The target is bacterial holo-[acyl-carrier-protein] synthase.

Target sequence: MGESSNIRVGIDLVRISAIAESLASFGDRFLHRVFTEAEVTYCMSAPMLVSSRLAVRFAAKEATRKALRLDGVGWRDIEVVRQPDGACDIELHGATMAKCGAGRLALSMSHEGDHATAVVIADRNRQ

Starting binder: SKFSPEQEEELEKYREQLKEIFKEMVKKSDARLKQHLVGFLMALKMGVPMKRFNEMYEQWKERLRALLEQRPAMKELLERLEETMEKVKEVVEQ

Backbone model:
């Protein structure tokens, strides 16, 4: 029996209203510090859904950091990418990509009311 | 879109008016309403072309009105928003 797990899980829960407050307070500085250009373009395309779309992506970035046990990585290194069928995946960039490699990451996201959540499953033992 | 210098000046005046309207709406809103309003404010602040902003507004205006019309504090702001957007529409849609 191996001592290490092949599977790691990260989860995060975010208040959508907290994202809305960050937008109201910090504006485009918040957007560009945390999200990639592609993420901002998609999230901003539906003005009444901006906060929820950003909230699930923020949760996905946090869940990814937890699943990979990463500290100090930039938020923009962890990108939520929409596939043609509407499914979303995690794409790693920069130093995070170099450290962790291309992915065995699975993502699921959801929101209801004022809460957004994301779960990330990772295979860590192949490093 | 191609607009005359006079039209561009007029559209930028409306942009500034709309920013003020949405800033005030955001200030007066609770957390749940705020999450539906900040996207409009951000689009204006980030310089989304007014023709594109009008298209975004038209897509969502009935839902936005439904949320705002139930709040007495928003009545004047909603009227100003709709009046200003009719003026924007007249410029960007001919």
């Amino acid at each position: 029996m191996g001592e290490s797990s092949n599977i790691r899980v990260g989860i995060d829960l975010v208040r959508i209203s907290a994202i809305a407050e960050s937008l109201a307070s910090f504006g485009d500085r918040f957007l560009h510090r945390v999200f990639t250009e592609a993420e901002v373009t998609y999230c901003m395309s539906a003005p009444m859904l901006v906060s929820s779309r950003l909230a699930v992506r923020f949760a996905a970035k946090e869940a990814t950091r937890k699943a990979l046990r990463l500290d100090g990585v930039g938020w923009r290194d962890i990108e939520v990418v929409r596939q043609p069928d509407g499914a979303c995946d995690i794409e790693l960039h920069g130093a995070t990509m170099a450290k962790c490699g291309a992915g065995r990451l699975a993502l699921s996201m959801s929101h209801e009311g004022d809460h957004a959540t994301a779960v990330v499953i990772a295979d860590r033992n192949r490093q | 879109s191609k607009f005359s210098p006079e039209q561009e000046e007029e559209l930028e005046k409306y942009r500034e008016q709309l920013k003020e309207i949405f800033k005030e709406m955001v200030k007066k809103s609770d957390a749940r309403l705020k999450q539906h309003l900040v996207g409009f404010l951000m689009a204006l602040k980030m310089g989304v072309p007014m023709k594109r902003f009008n298209e975004m507004y038209e897509q969502w205006k009935e839902r936005l009105r439904a949320l705002l019309e139930q709040r007495p504090a928003m009545k004047e702001l909603l009227e100003r928003l709709e009046e200003t957007m009719e003026k924007v529409k007249e410029v960007v849609e001919q």

Every structure and binding effect described here is a computer prediction, not a measurement.

Trial 1. What does A43G/M46R do in the binder's helix 2?

Result: It is predicted to stabilize the complex and becomes the running best. Met46 lay against the target's Leu31; arginine keeps that contact and adds salt bridges to the target's Asp28 and Glu37. Position 43 only grazes the target's Met44 either way. Charge pairing is the likely gain, though neither mutation is tested alone.

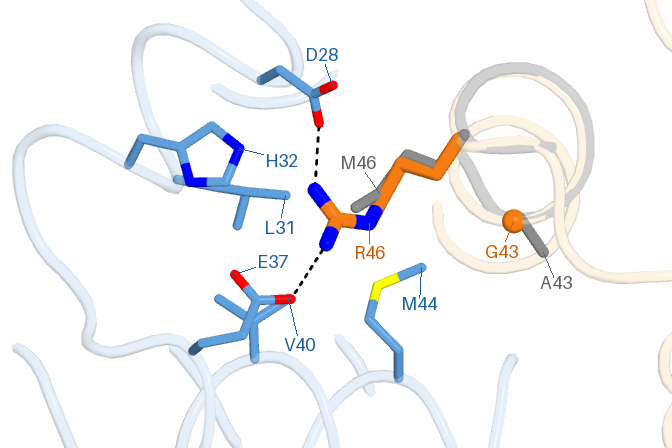
A43G/M46R near the target's Asp28, Leu31, Glu37 and Met44, with old side chains gray, new ones orange and target residues blue. In every panel, a dashed line is a polar contact in that particular model; a bond that most other predictions lack is treated as absent in the text.

Trial 2. How does K34Y/R63Q, in helices 2 and 3, compare?

Result: Predicted binding is weaker. Tyr34 rests on the target's Ala20 and Glu21 but cannot replace lysine's salt bridge to Glu21, and the binder's Arg46 loses its bridge to Glu37. Gln63 contacts the target's Met48 as arginine did. Lost charge pairing may be the cost.

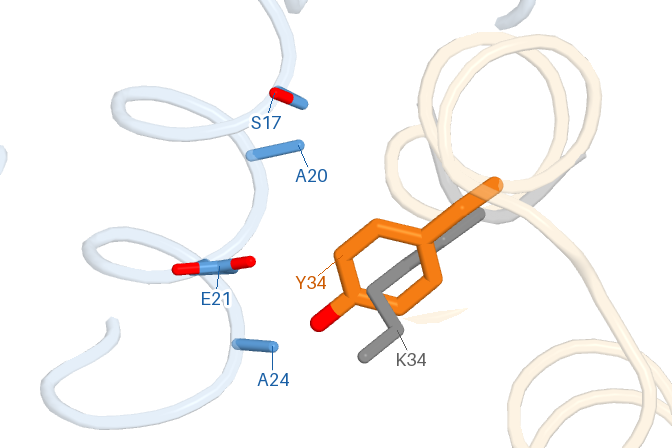
K34Y beside the target's Ala20 and Glu21.

Trial 3. What follows from A31F/V38R in helix 2?

Result: The pair is far inferior by the score. Ala31 skimmed the target's Ser17, and Val38 sat against its Ala20 and Leu23. The mutant cannot be placed reliably, so its contacts are unknown. A long, charged arginine may suit that nonpolar patch poorly, but phenylalanine could also be responsible.

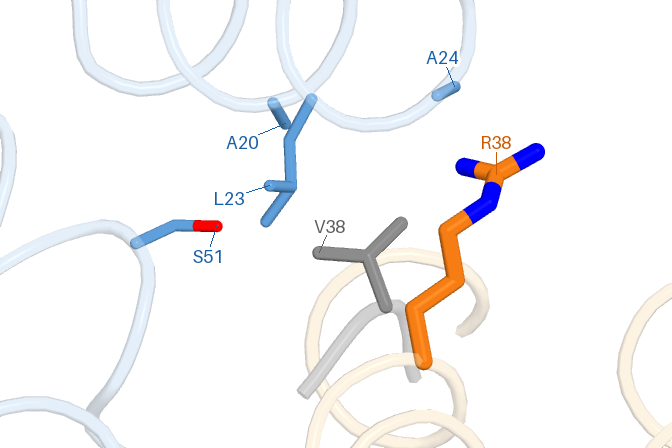
V38R with the target's Ala20, Leu23 and Ala24.

Trial 4. What about A31I/R46Q, also in helix 2?

Result: These mutations are predicted to weaken binding. Ile31 makes fuller contact with the target's Ser17. Neutral Gln46 hydrogen-bonds to the target's Asp28 and His32, giving up arginine's salt bridges and its contact with the target's Leu31. The acidic patch probably prefers a positive partner.

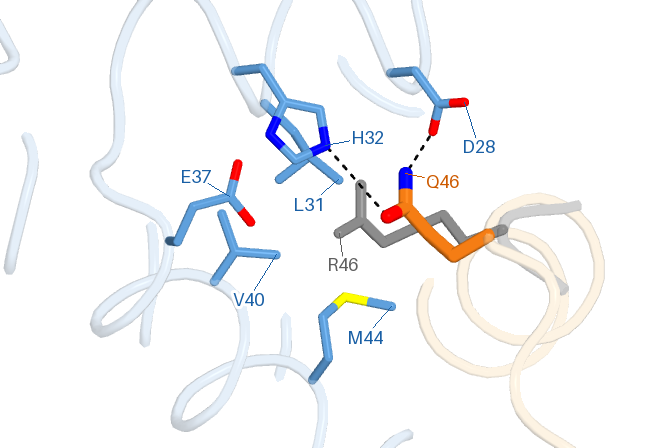
R46Q among the target's Asp28, His32 and Glu37.

Trial 5. How does G43I fare in helix 2?

Result: Predicted binding is stronger, making this the running best. Glycine hardly reached the target's Met44, whereas isoleucine presses against both Met44 and Pro47. The binder's Val38 also picks up the target's Ala24, and Arg46 picks up Met44. A branched hydrocarbon plausibly fills unused space on this nonpolar surface.

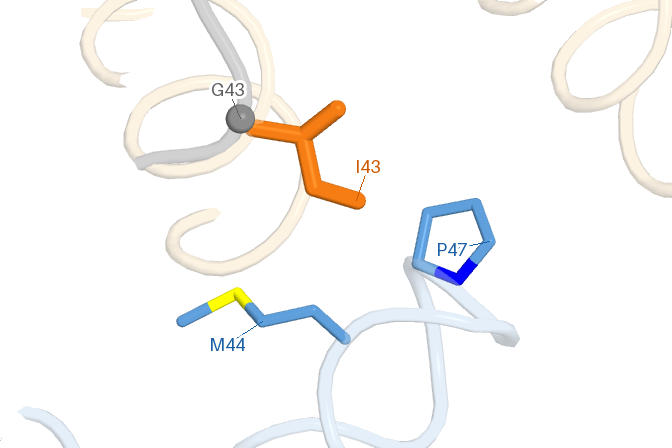
G43I beside the target's Met44 and Pro47.

Trial 6. What is the effect of K34M/F40E in helix 2?

Result: It is predicted to destabilize the complex greatly. Met34 trades the salt bridge to the target's Glu21 for packing on Ala20 and Glu21. Phe40 covered the target's Pro47 and Met48; glutamate touches only Pro47 and puts a charge on a greasy surface. The binder's Trp60 also loses the target's Ala46 and Leu49. Both mutations may contribute.

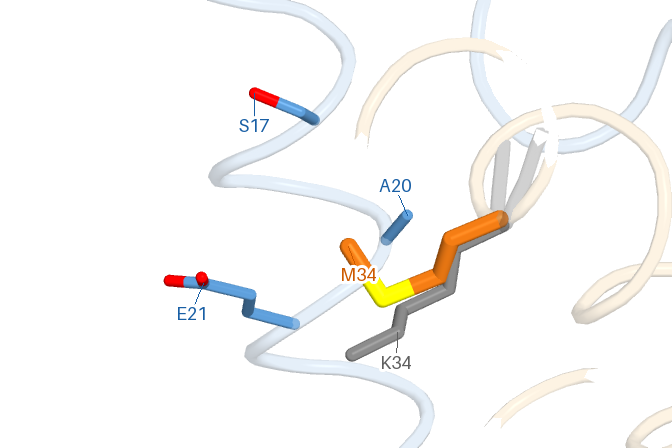
K34M near the target's Ala20 and Glu21.

Trial 7. Where does H36F/W60N, in helices 2 and 3, leave the design?

Result: Predicted binding is about the same, and the running best stays. Phe36 meets the target's Met48 as histidine did. Trp60 spanned the target's Ala46 through Leu49, while the smaller asparagine keeps only Met48. The contacts do not explain why that loss is tolerated.

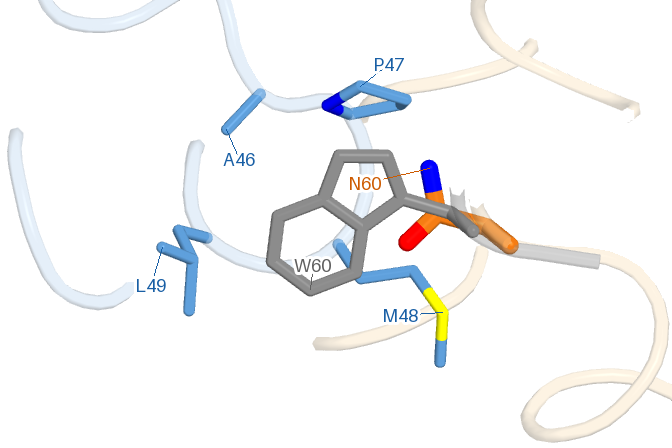
W60N with the target's Ala46, Pro47, Met48 and Leu49.

Trial 8. What does F40L do in helix 2?

Result: Predicted binding is much weaker. Leucine retains the target's Pro47 but loses Met48. Since the replacement is still hydrophobic, the reach and flat face of the phenylalanine ring seem to matter.

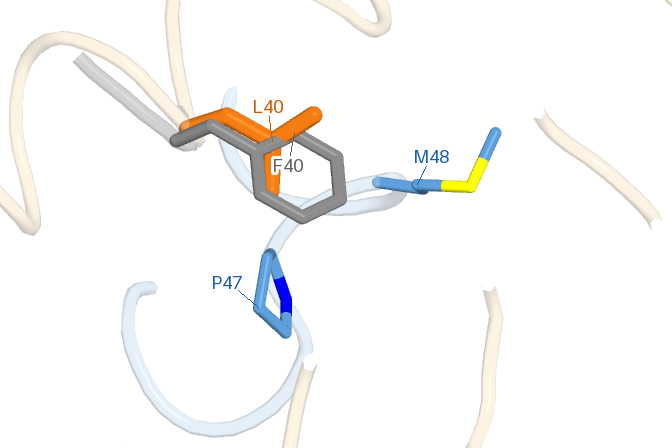
F40L next to the target's Pro47 and Met48.

Trial 9. How does R46M/W60Y, in helices 2 and 3, perform?

Result: It is inferior by the score. Met46 settles on the target's Val40, abandoning Asp28, Glu37 and Met44. Tyr60 keeps tryptophan's contacts except for the target's Leu49. A more drastic change at position 60 was tolerated in trial 7, so the missing salt bridges are the likelier cause.

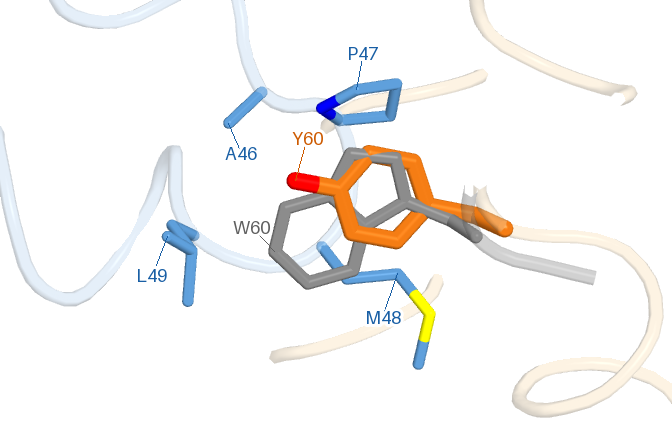
W60Y against the target's Ala46, Pro47, Met48 and Leu49.

Trial 10. What happens with F40V in helix 2?

Result: The mutation is predicted to weaken binding sharply. Valine, like leucine and glutamate, touches the target's Pro47 without reaching Met48. The binder's Met42 and Arg46 also slip off the target's Met44, and Arg46 loses Glu37. The ring may help seat the whole helix.

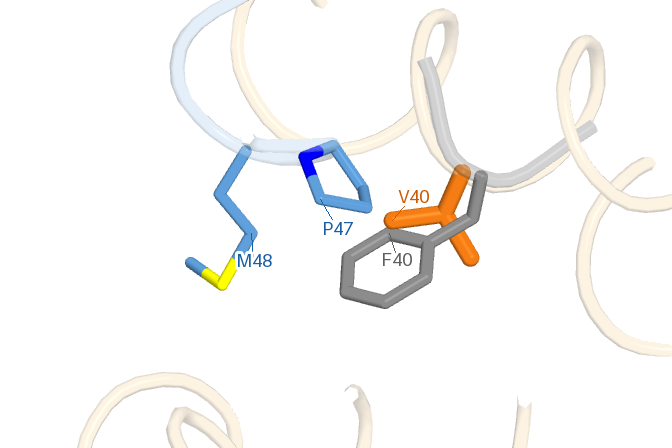
F40V beside the target's Pro47 and Met48.

Trial 11. What does V38Y/M42I bring to helix 2?

Result: The pair is predicted to destabilize the complex. Tyr38 keeps the target's Ala20 and Ala24 but loses Leu23, and Ile42 keeps Leu23 and Met44 but loses Gly27. The binder's Gln35 no longer hydrogen-bonds to the target's Asp114. A bulky ring and a shorter, branched chain may each fit less closely.

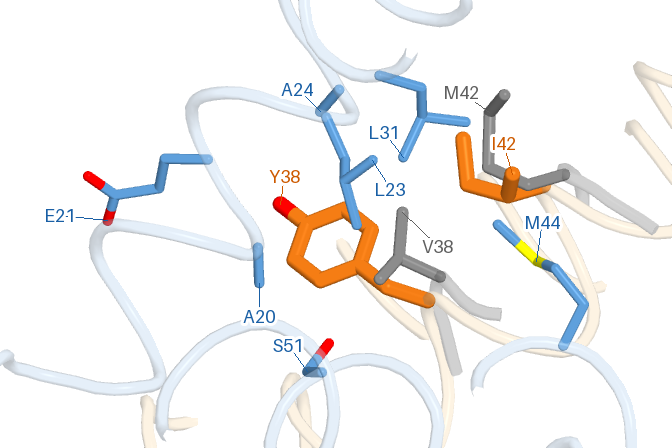
V38Y/M42I near the target's Ala20, Leu23, Ala24 and Met44.

Trial 12. How does Q35R/M56Q, in helices 2 and 3, compare?

Result: It is level by the score and is not kept. Arg35 preserves glutamine's contact with the target's Ile16 and backbone hydrogen bond with Ser51, turns the Asp114 hydrogen bond into a salt bridge, and bonds to the Gly113 backbone. Gln56 stays on the target's Pro47, exchanging Ser45 packing for a hydrogen bond to the Met44 backbone. The cost of shedding water may offset these new polar bonds.

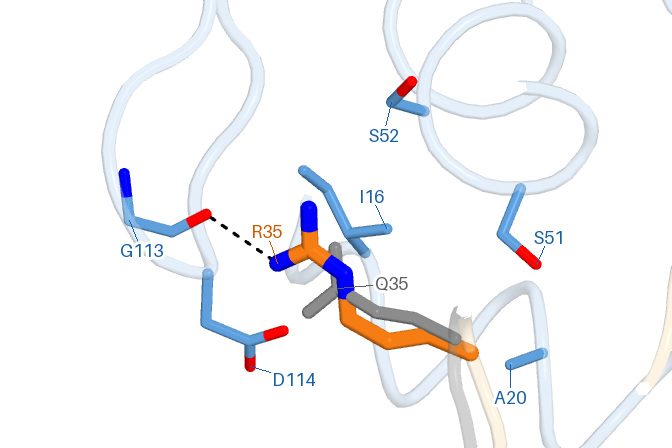
Q35R with the target's Ile16, Ser51, Gly113 and Asp114.

Trial 13. What comes of H36A in helix 2?

Result: Predicted binding hardly changes, so the running best stands. Histidine leaned on the target's Met48, while alanine only brushes Pro47 and Met48. The binder's Gln35 loses its bond with the target's Ser51 but gains contact with Ser17. Histidine appears dispensable here.

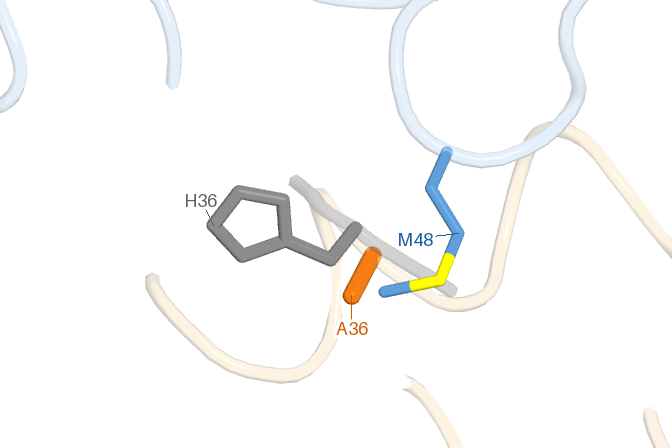
H36A beside the target's Met48.

Trial 14. How does G39N fare in helix 2?

Result: It is far inferior by the score. Glycine lightly touched the target's Pro47 and Val50; asparagine contacts both and hydrogen-bonds to the Pro47 backbone. However, the binder's Gln35 loses the target's Ile16 and Asp114, and Val38 loses Ala20. The added side chain probably wedges the helix away from the target.

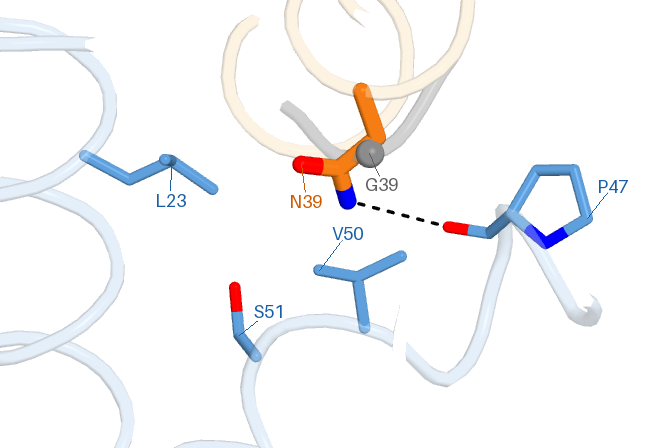
G39N among the target's Leu23, Pro47, Val50 and Ser51.

Trial 15. What is the outcome of K34N/V38S in helix 2?

Result: Predicted binding is weaker. Asn34 loses the salt bridge to the target's Glu21 and scarcely reaches Ala20. Ser38 hydrogen-bonds to the target's Ser51 instead of covering Ala20, Leu23 and Ala24, while the binder's Gln35 loses its bonds with Ser51 and Asp114. Small polar residues seem poor substitutes for this charge and packing, though their effects cannot be separated.

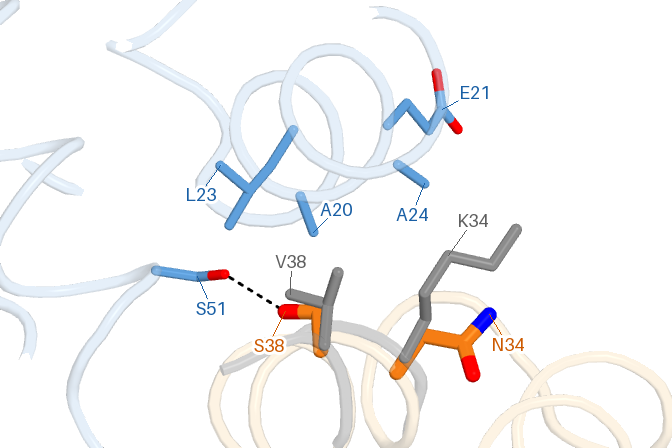
K34N/V38S near the target's Ala20, Glu21, Leu23 and Ser51.

Trial 16. What does A31G/R46Y do in helix 2?

Result: It is predicted to weaken binding. Gly31 loses alanine's faint contact with the target's Ser17. Tyr46 hydrogen-bonds to the target's Glu37 and lies on Val40, but forms no salt bridges. This again suggests that position 46 needs charge, although glycine may also loosen the helix.

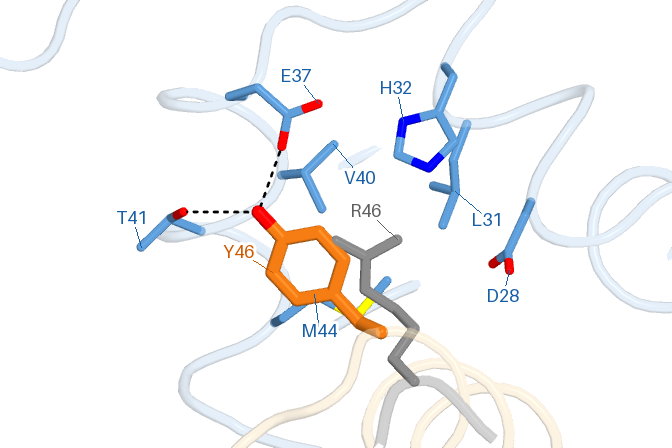
R46Y with the target's Asp28, Glu37 and Val40.

Trial 17. What about Q35L/M56W, in helices 2 and 3?

Result: Predicted binding is far weaker. The binder shifts to a different pose. Leu35 leaves the target's Ile16, Ser51 and Asp114 for Leu23, Gly27, Asp28, Leu31 and Met44. Position 56 moves from the target's Ser45 and Pro47 to Glu21 and Ala24. Losing a polar side chain, adding a bulky ring, or both may disfavor the original placement.

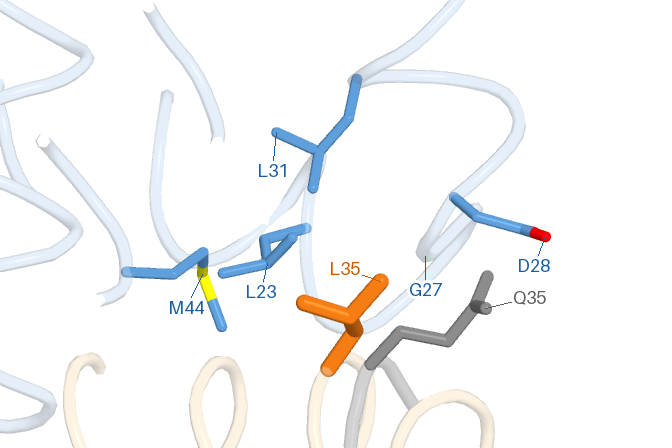
Q35L with the target's Leu23, Gly27, Asp28, Leu31 and Met44, the old binder laid onto the new pose.

Trial 18. How does A31L perform in helix 2?

Result: Predicted binding is essentially unchanged, and the mutation is not kept. Leucine rests more fully on the target's Ser17 than alanine did, while the binder's Gln35 loses its hydrogen bond to the target's Asp114. Extra packing here seems to offer little overall.

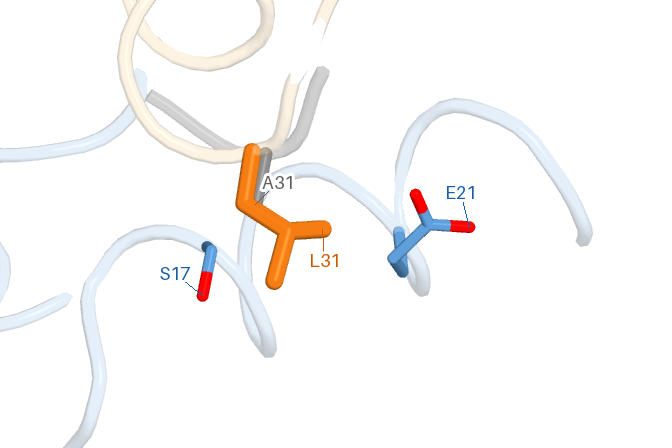
A31L near the target's Ser17 and Glu21.

The overall best design comes from trial 5 and carries A43I/M46R relative to the start. It is far superior to the starting binder by the score, and its interface is predicted with confidence.

Final binder: SKFSPEQEEELEKYREQLKEIFKEMVKKSDARLKQHLVGFLMILKRGVPMKRFNEMYEQWKERLRALLEQRPAMKELLERLEETMEKVKEVVEQ

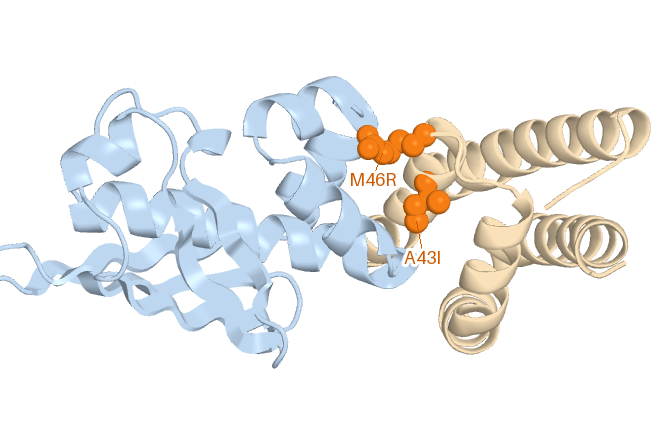
The final complex, with the target pale blue, the binder pale orange and the side chains that differ from the start as orange spheres.

Against this target, the predictions favor a closely seated helix 2 with nonpolar packing flanked by positive charges. The clearest preferences are for the binder's Phe40 over the target's Pro47 and Met48, hydrophobic Ile43 against Met44 and Pro47, and glycine at position 39, where room appears scarce.

Evidence from paired mutations supports the binder's Arg46 facing the target's Asp28 and Glu37, and Lys34 facing Glu21. It also supports compact, nonpolar Val38 on the target's Ala20, Leu23 and Ala24, flexible Met42 between Leu23 and Met44, and a polar residue at 35 reaching Asp114. Binder positions 31, 36, 56 and 60 tolerate some substitutions.

The predictions argue against shrinking Phe40, crowding position 39, neutralizing positions 34 or 46, and making position 38 bulky or polar. Added contacts offer little when they displace those that already hold the helix in place.